Q: The target is a DUF6894 domain-containing protein from Sphingobium, possibly just one domain of it: MMMPKFRFQIDDGVENDDAWLDLPDLDAARMEAARFMGDMVRDSAVSLWQAGVLQLTAMDENGLYLFEITVMSMDAPALSKTRRS

The starting binder is an antibody Fv: VH: QVQLVQSGAEVKKPGASVKVSCKASGYGFARSILHWVRQAPGQGLEWMGRIIAFFFDTKYAPRLQDRVTMTRDTSTSTVYMELSSLRSEDTAVYYCARLGRGPNAYWGQGTTVTVSS VL: DVVMTQSPLSLPVTLGQPASISCKSSQSLLFSDGKTYLNWFQQRPGQSPRRLIYEVSNRGSGVPDRFSGSGSGTDFTLKISRVEAEDVGVYYCMQSDGEHHTFGQGTRLEIK

This is the structural model for those sequences.
Amino acid sequence: MMMPKFRFQIDDGVENDDAWLDLPDLDAARMEAARFMGDMVRDSAVSLWQAGVLQLTAMDENGLYLFEITVMSMDAPALSKTRRS
Amino acid sequence: QVQLVQSGAEVKKPGASVKVSCKASGYGFARSILHWVRQAPGQGLEWMGRIIAFFFDTKYAPRLQDRVTMTRDTSTSTVYMELSSLRSEDTAVYYCARLGRGPNAYWGQGTTVTVSS
Amino acid sequence: DVVMTQSPLSLPVTLGQPASISCKSSQSLLFSDGKTYLNWFQQRPGQSPRRLIYEVSNRGSGVPDRFSGSGSGTDFTLKISRVEAEDVGVYYCMQSDGEHHTFGQGTRLEIK
Repeated sequence: MMMPKFRFQIDDGVENDDAWLDLPDLDAARMEAARFMGDMVRDSAVSLWQAGVLQLTAMDENGLYLFEITVMSMDAPALSKTRRS
Repeated sequence: QVQLVQSGAEVKKPGASVKVSCKASGYGFARSILHWVRQAPGQGLEWMGRIIAFFFDTKYAPRLQDRVTMTRDTSTSTVYMELSSLRSEDTAVYYCARLGRGPNAYWGQGTTVTVSS
Repeated sequence: DVVMTQSPLSLPVTLGQPASISCKSSQSLLFSDGKTYLNWFQQRPGQSPRRLIYEVSNRGSGVPDRFSGSGSGTDFTLKISRVEAEDVGVYYCMQSDGEHHTFGQGTRLEIK
């Protein structure tokens, strides 16, 4: 029995990449995606603040959009006001 | 900046194994998805497989899947490719690479593996 | 298993003249998301490969505009509008379907 395939597209502010994973179902895909994004944030904190966003998009093998995980970083308005022209 | 630095050249006898390392540096880049590609003398590029370092998930080329193993050490940002039951046909330069979907691709400097009696 | 076939395998070219390299896949590379994951790489003598083209026609970082890619489905082409001495090397197409990657055999470009 072949497992379903999921395509994860990752944009980490430096490059984007993708990979196919064989996972048993959508719940497994969501859990693995969440764990991956957690690891990315831990290991790429500089990239998060440089790009302002890290994003993972999940699709099935037919290209159907399934879910997305986005981690954002942004300054409070007070800091933005000190740089407004 | 992204850099992939590979271990040094190896000389092996038929039947032995070789383990080549690829250390990544830069924005956590090389901890994501790394590919191994080899090139025999005077020959073209052959994709061997890839590892997703964070998940420890691997896919291998069908021709090699019974002899190749890819592993990683997240604490050192290093991936490894091990090829067992070496034959003279395995003499090649072995590259690690981050191929991605964007405008950039990053390649290690290559590791020459020579299999001779 | 996708097989990638390049032609010609050897391409002698006069400096300043155009060059064209063909890559054919054994099956359509059009993926269901509407994208085609076809790449071109250049390997200069003694160097690691570098990306010239991604997604059929997009130039890689720092790639001169004399390089262009085109094609769809199973038929793809890399063109160099005017060959320069630094273009000597081997050119590879590569398909990337998320499971396996496959390179063409390579096309050796030489100055005659």

Where is the site?

A: It spans strands carrying K5, R7 and N16 through D22, a helical surface including F36, D39, M40 and D43, and loop residues such as D12 and E15. Numbering is sequential along each chain. Binder residues are marked VH or VL, and unmarked ones are the target's. All structures and binding changes here are computed, with no measurement to confirm them.

Q: Call the best design so far the parent. Does VH Y106F, in CDR-H3, improve on its binding?

A: No, predicted binding is on a par, so the parent stays. Phenylalanine lacks the hydroxyl that hydrogen-bonds to E15 and makes no lasting contact, which suggests that bond contributes little.

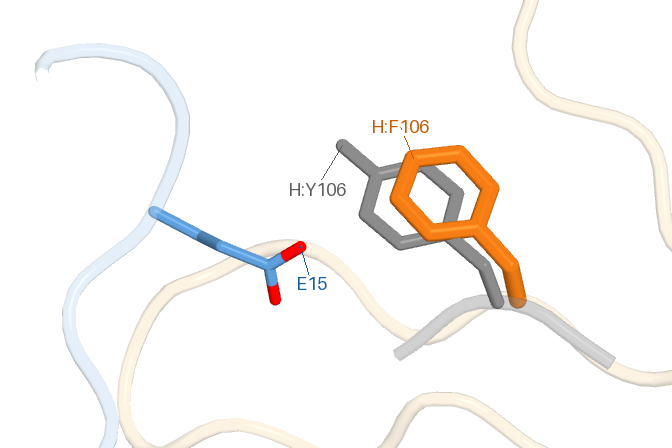
VH Y106F beside target E15, with the old side chain gray, the new one orange and target residues blue. These views use one predicted model apiece and draw its polar contacts as dashes; the description keeps to bonds found in a majority of the models.

Q: Would VH D57Y + VL E99I, in CDR-H2 and CDR-L3, outcompete the parent?

A: No, it is predicted to lose. In the parent, VH D57 rests against L21 and VL E99 forms a salt bridge with K5. The variant cannot be placed reliably on the target. Losing the charge pair may hurt, but neither replacement can be singled out.

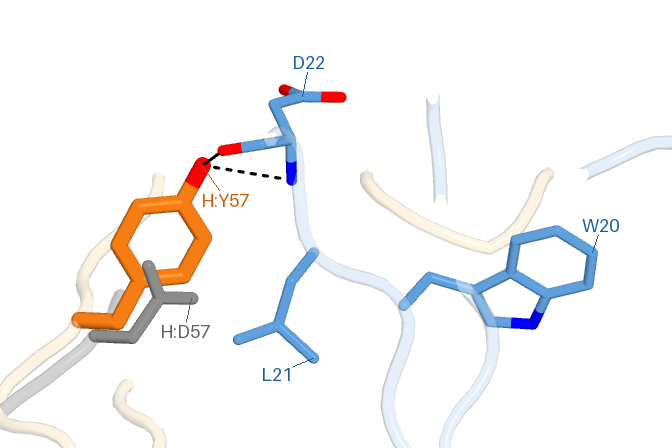
VH D57Y with target W20, L21 and D22.

Q: Would I regret ordering VL S32V + VL D33E, in CDR-L1?

A: Not really; predicted binding is unchanged, and neither is kept. Serine grazes N62 and G63, whereas valine settles against N62. Glutamate preserves aspartate's salt bridge to R7, so either acid seems to serve.

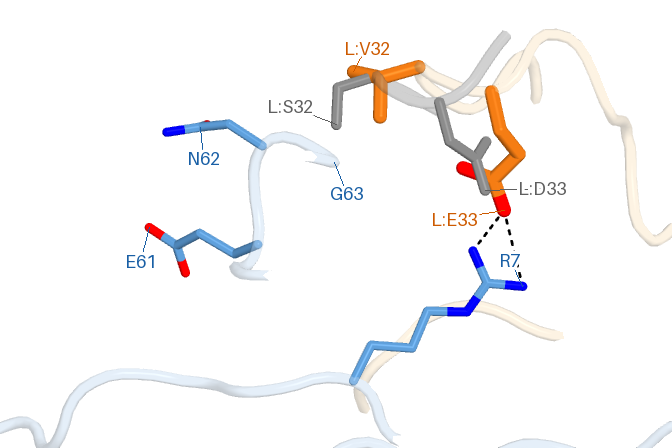
VL S32V + VL D33E with target R7, N62 and G63.

Q: Does VH N104R, in CDR-H3, bind better than the parent?

A: No, the two are modelled as about equal, and the parent stays. Asparagine only brushes E15, and arginine finds no steady partner despite that nearby acid.

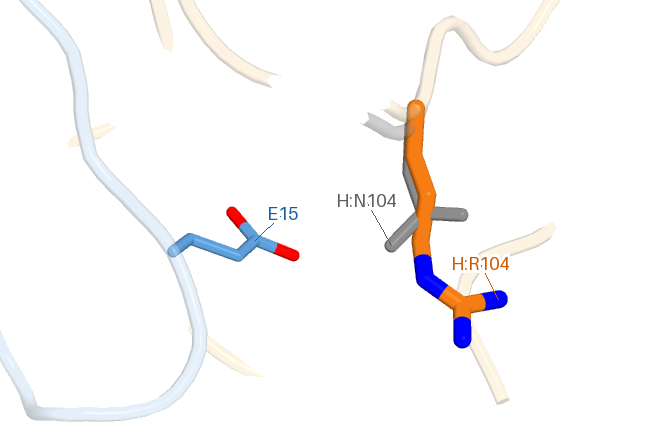
VH N104R with target E15.

Q: Would VH R101Y, in the same loop, outcompete the parent?

A: No, it is expected to lose. Arginine lies against D18 and forms a salt bridge with it, while its backbone hydrogen-bonds to that of N16. Tyrosine yields no dependable bound structure. The pairing with D18 probably outweighs any repulsion from nearby R7.

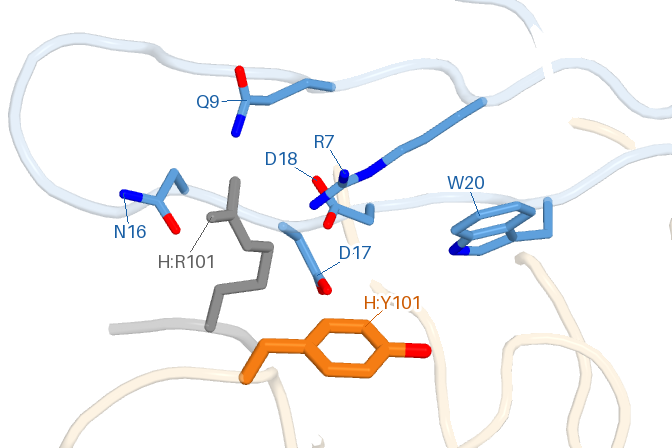
VH R101Y with target R7, N16 and D18.

Q: Is VH Y27R + VH I52K, in CDR-H1 and CDR-H2, an order I'd regret?

A: Probably; predicted binding gets worse. In the parent, VH Y27 touches V14 and VH I52 sits against A19 and L21. Putting charges beside these nonpolar residues may be costly, but the variant's placement is uncertain and the two effects cannot be separated.

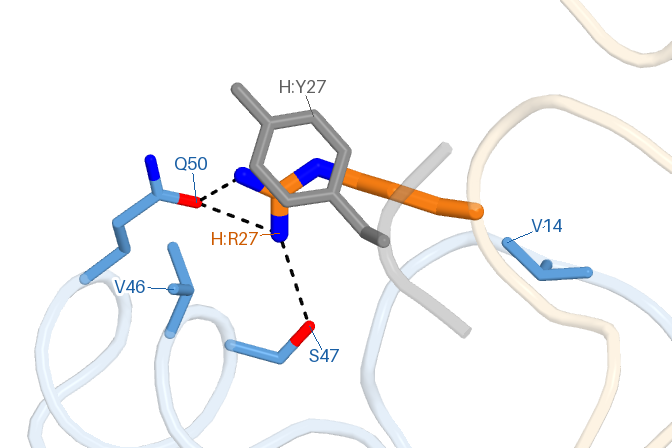
VH Y27R with target V14, V46 and S47.

Q: Does VH D57M improve binding over the parent?

A: No, it is predicted to be level and is not kept. Methionine contacts L21 as aspartate does. Elsewhere VH R98 meets E15, while VH R50 loses its hydrogen bond to the W20 backbone and VH K59 its salt bridge to D22. The gains and losses may cancel.

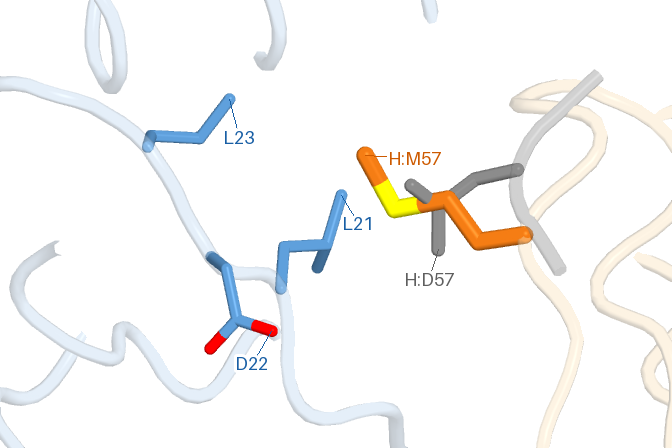
VH D57M with target L21, D22 and L23.

Q: Would VH G100R, in CDR-H3, win against the parent?

A: No, the prediction is that it loses. Glycine skims N16 and D17, and with arginine no convincing complex emerges. There may be too little room for a long side chain, or the loop may need glycine's flexibility.

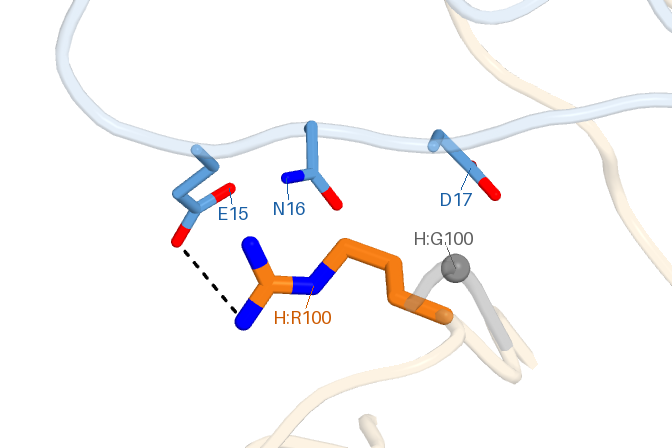
VH G100R with target E15, N16 and D17.

Q: Would I regret ordering VH F54G, in CDR-H2?

A: No, predicted binding improves greatly, and this becomes the parent. Phenylalanine presses on the helix at F36, D39 and M40. Glycine hardly reaches D39, but VH I52 now meets F36. The ring, for all its contacts, may have been keeping the loop from seating well.

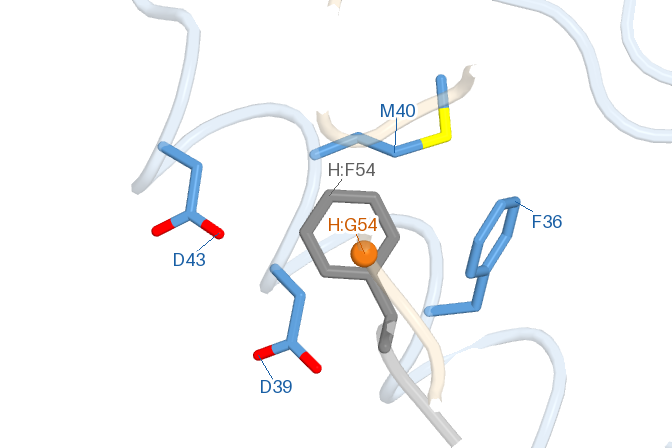
VH F54G with target F36, D39, M40 and D43.

Q: Does VH G28S, in CDR-H1, improve on this parent?

A: No, predicted binding falls sharply. Glycine lies at the fringe of S44 and S47, and serine adds a hydrogen bond to S44. VH F55 also gains contact with F8, but VH R31 loses its contact with D12 and its salt bridge to E15, and VH I33 leaves D17. The new bond seems to come at the price of displacing the loop.

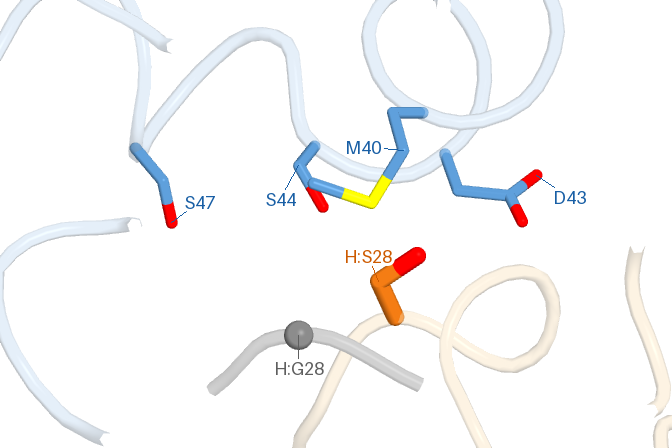
VH G28S with target D43, S44 and S47.

Q: With VH F54G in place, would VH R101Y outcompete the parent?

A: No, it is predicted to lose by a wide margin. The parent's arginine still holds N16 and pairs with D18, and the tyrosine version again has no trustworthy placement. An uncharged ring appears to be a poor substitute in either background.

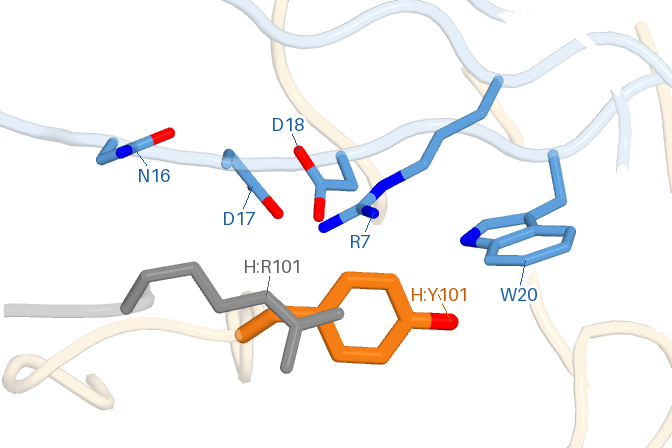
VH R101Y with target N16, D17, D18 and W20.

Q: Is VH F55I, in CDR-H2, a replacement I'd regret?

A: No, computed binding is far better, and it is carried forward. Phenylalanine contacts L21, E32 and F36; isoleucine keeps E32 and F36, and the backbone of VH F29 gains a hydrogen bond to D43. A smaller hydrophobic side chain plausibly lets the binder fit the helix more closely.

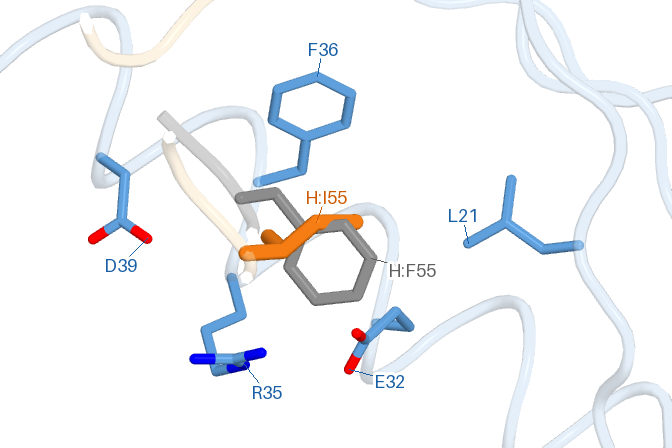
VH F55I with target L21, E32, R35 and F36.

Q: Does VH G28S + VH D57N bind better than that parent?

A: No, predicted binding declines. Serine hydrogen-bonds to D43, which glycine only grazes, and asparagine keeps aspartate's contact with L21. These contacts don't explain the loss. Serine's earlier result makes it the likelier cause, though this pair does not isolate it.

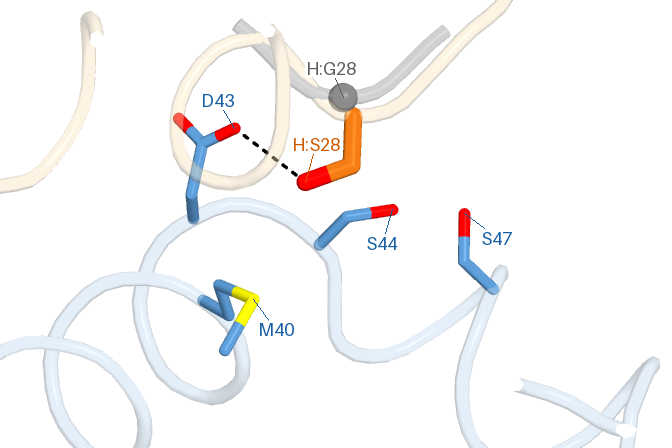
VH G28S with target M40, D43 and S44.

Q: Would VH R31H + VL D97L, in CDR-H1 and CDR-L3, outcompete the parent?

A: Yes, it is predicted to, and both replacements are kept. Arginine pairs with D12, bonds to the E15 backbone and touches M40. Histidine hydrogen-bonds to D12 and D43 and nestles against F36, D39 and M40, so a compact polar ring seems to suit this partly acidic, partly nonpolar patch. VL D97 scarcely meets W20, whereas VL L97 bonds through its backbone to R7 and W20.

Elsewhere, VH R98 gains a salt bridge to D12, VL F31 reaches G63 and VL D33 bonds to Q9. VH F29 gives up its bond to D43, and VH A30 its packing against M40 and D43. The credit belongs to the pair, since neither replacement appears alone.

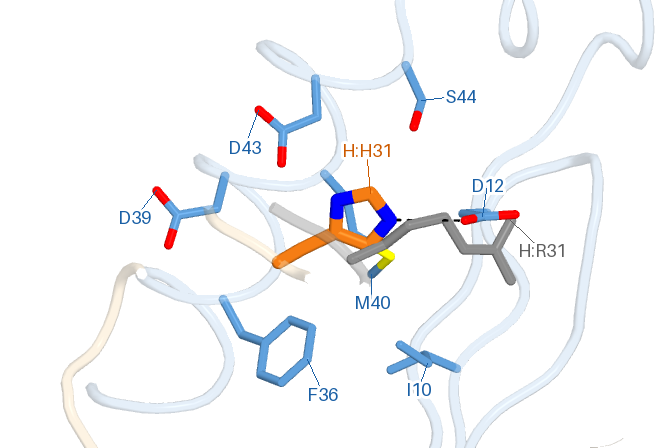
VH R31H with target D12, F36, D39, M40 and D43.

Q: Would I regret ordering VH Y106V?

A: Not really; expected binding is unchanged, and the parent stays. Tyrosine here only skirts E15. Valine has no stable contact, although the VH G102 backbone picks up a hydrogen bond to E15. As with phenylalanine, little seems to depend on this side chain.

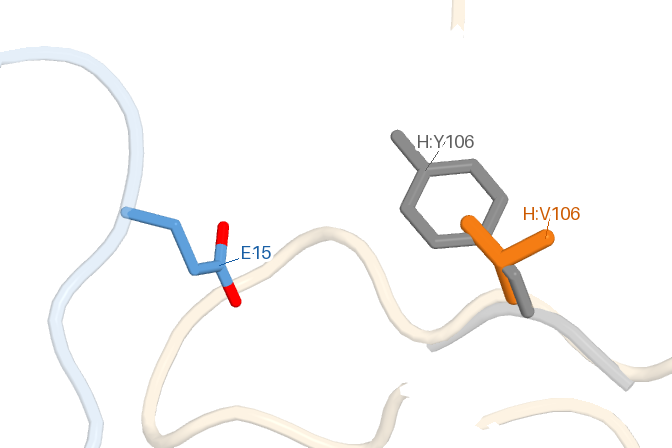
VH Y106V with target E15.

Q: Does VH A30S, in CDR-H1, improve binding?

A: No, it is predicted to match the parent, so alanine stays. Both residues lie against D39 and bond to D43 through the backbone, leaving the added hydroxyl no apparent role.

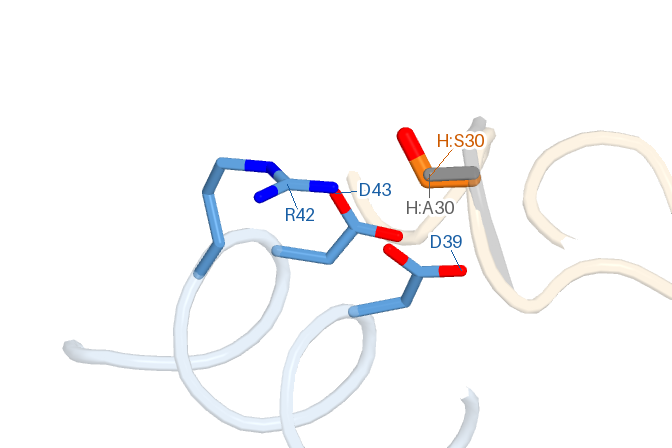
VH A30S with target D39, R42 and D43.

Q: Would VH Y27E + VH D57N outcompete the parent?

A: Plausibly not; they are modelled as evenly matched, and the parent stays. VH Y27 has no persistent contact in this parent, and glutamate only just reaches D43. Asparagine retains the contact with L21, while VL Y37 gains one with D18. This tolerance fits the idea that VH G28S caused the loss when paired with VH D57N.

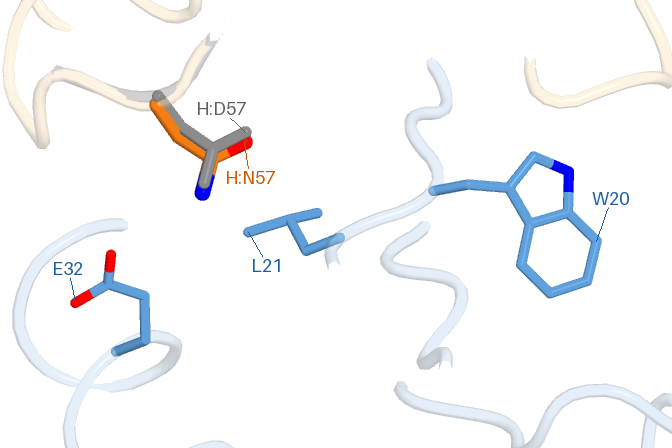
VH D57N with target W20, L21 and E32.

Q: Which design comes out best overall?

A: The one carrying VH R31H + VH F54G + VH F55I + VL D97L. It is predicted to bind far better than the start, and its interface is modelled with confidence. Its sequence is: VH: QVQLVQSGAEVKKPGASVKVSCKASGYGFAHSILHWVRQAPGQGLEWMGRIIAGIFDTKYAPRLQDRVTMTRDTSTSTVYMELSSLRSEDTAVYYCARLGRGPNAYWGQGTTVTVSS VL: DVVMTQSPLSLPVTLGQPASISCKSSQSLLFSDGKTYLNWFQQRPGQSPRRLIYEVSNRGSGVPDRFSGSGSGTDFTLKISRVEAEDVGVYYCMQSLGEHHTFGQGTRLEIK

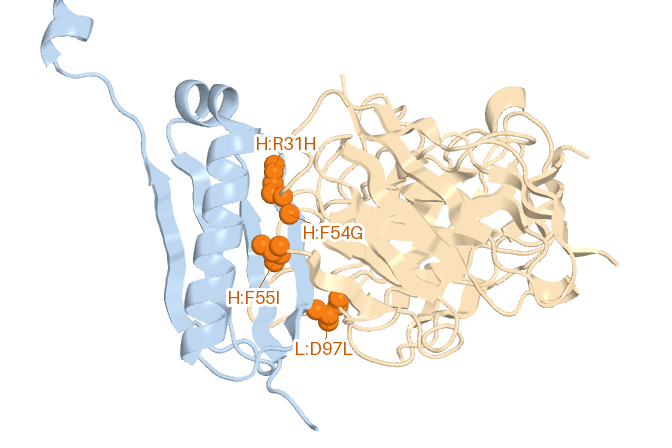
The whole final complex, with the target pale blue, the binder pale orange and the side chains that differ from the start as orange spheres.

Q: What does this target want from a binder?

A: At the helix, the predictions favor compact residues. Glycine at VH 54 and isoleucine at VH 55 each give a large predicted gain over phenylalanine, with VH I52 and VH I55 covering F36. Histidine at VH 31, linking D12 to D43, is favored together with leucine at VL 97.

Along the strands and loops, they favor keeping complementary charges. The clearest case is VH R101 with D18. The final model also pairs VH R98 with D12, VH K59 with D22 and VL E99 with K5, though no design changes any of these alone. The aromatic VL F31 lies against R7, W20 and M59, and VL Y37 hydrogen-bonds to R7 and Q9.

The predictions argue against serine for VH G28, arginine for VH G100 and tyrosine for VH R101, as well as the combinations VH Y27R + VH I52K and VH D57Y + VL E99I. The replacements at VH 30, VH 104 and VH 106 make little difference. An extra contact is no guarantee of better predicted binding here, where the fit of the whole loop appears to matter more.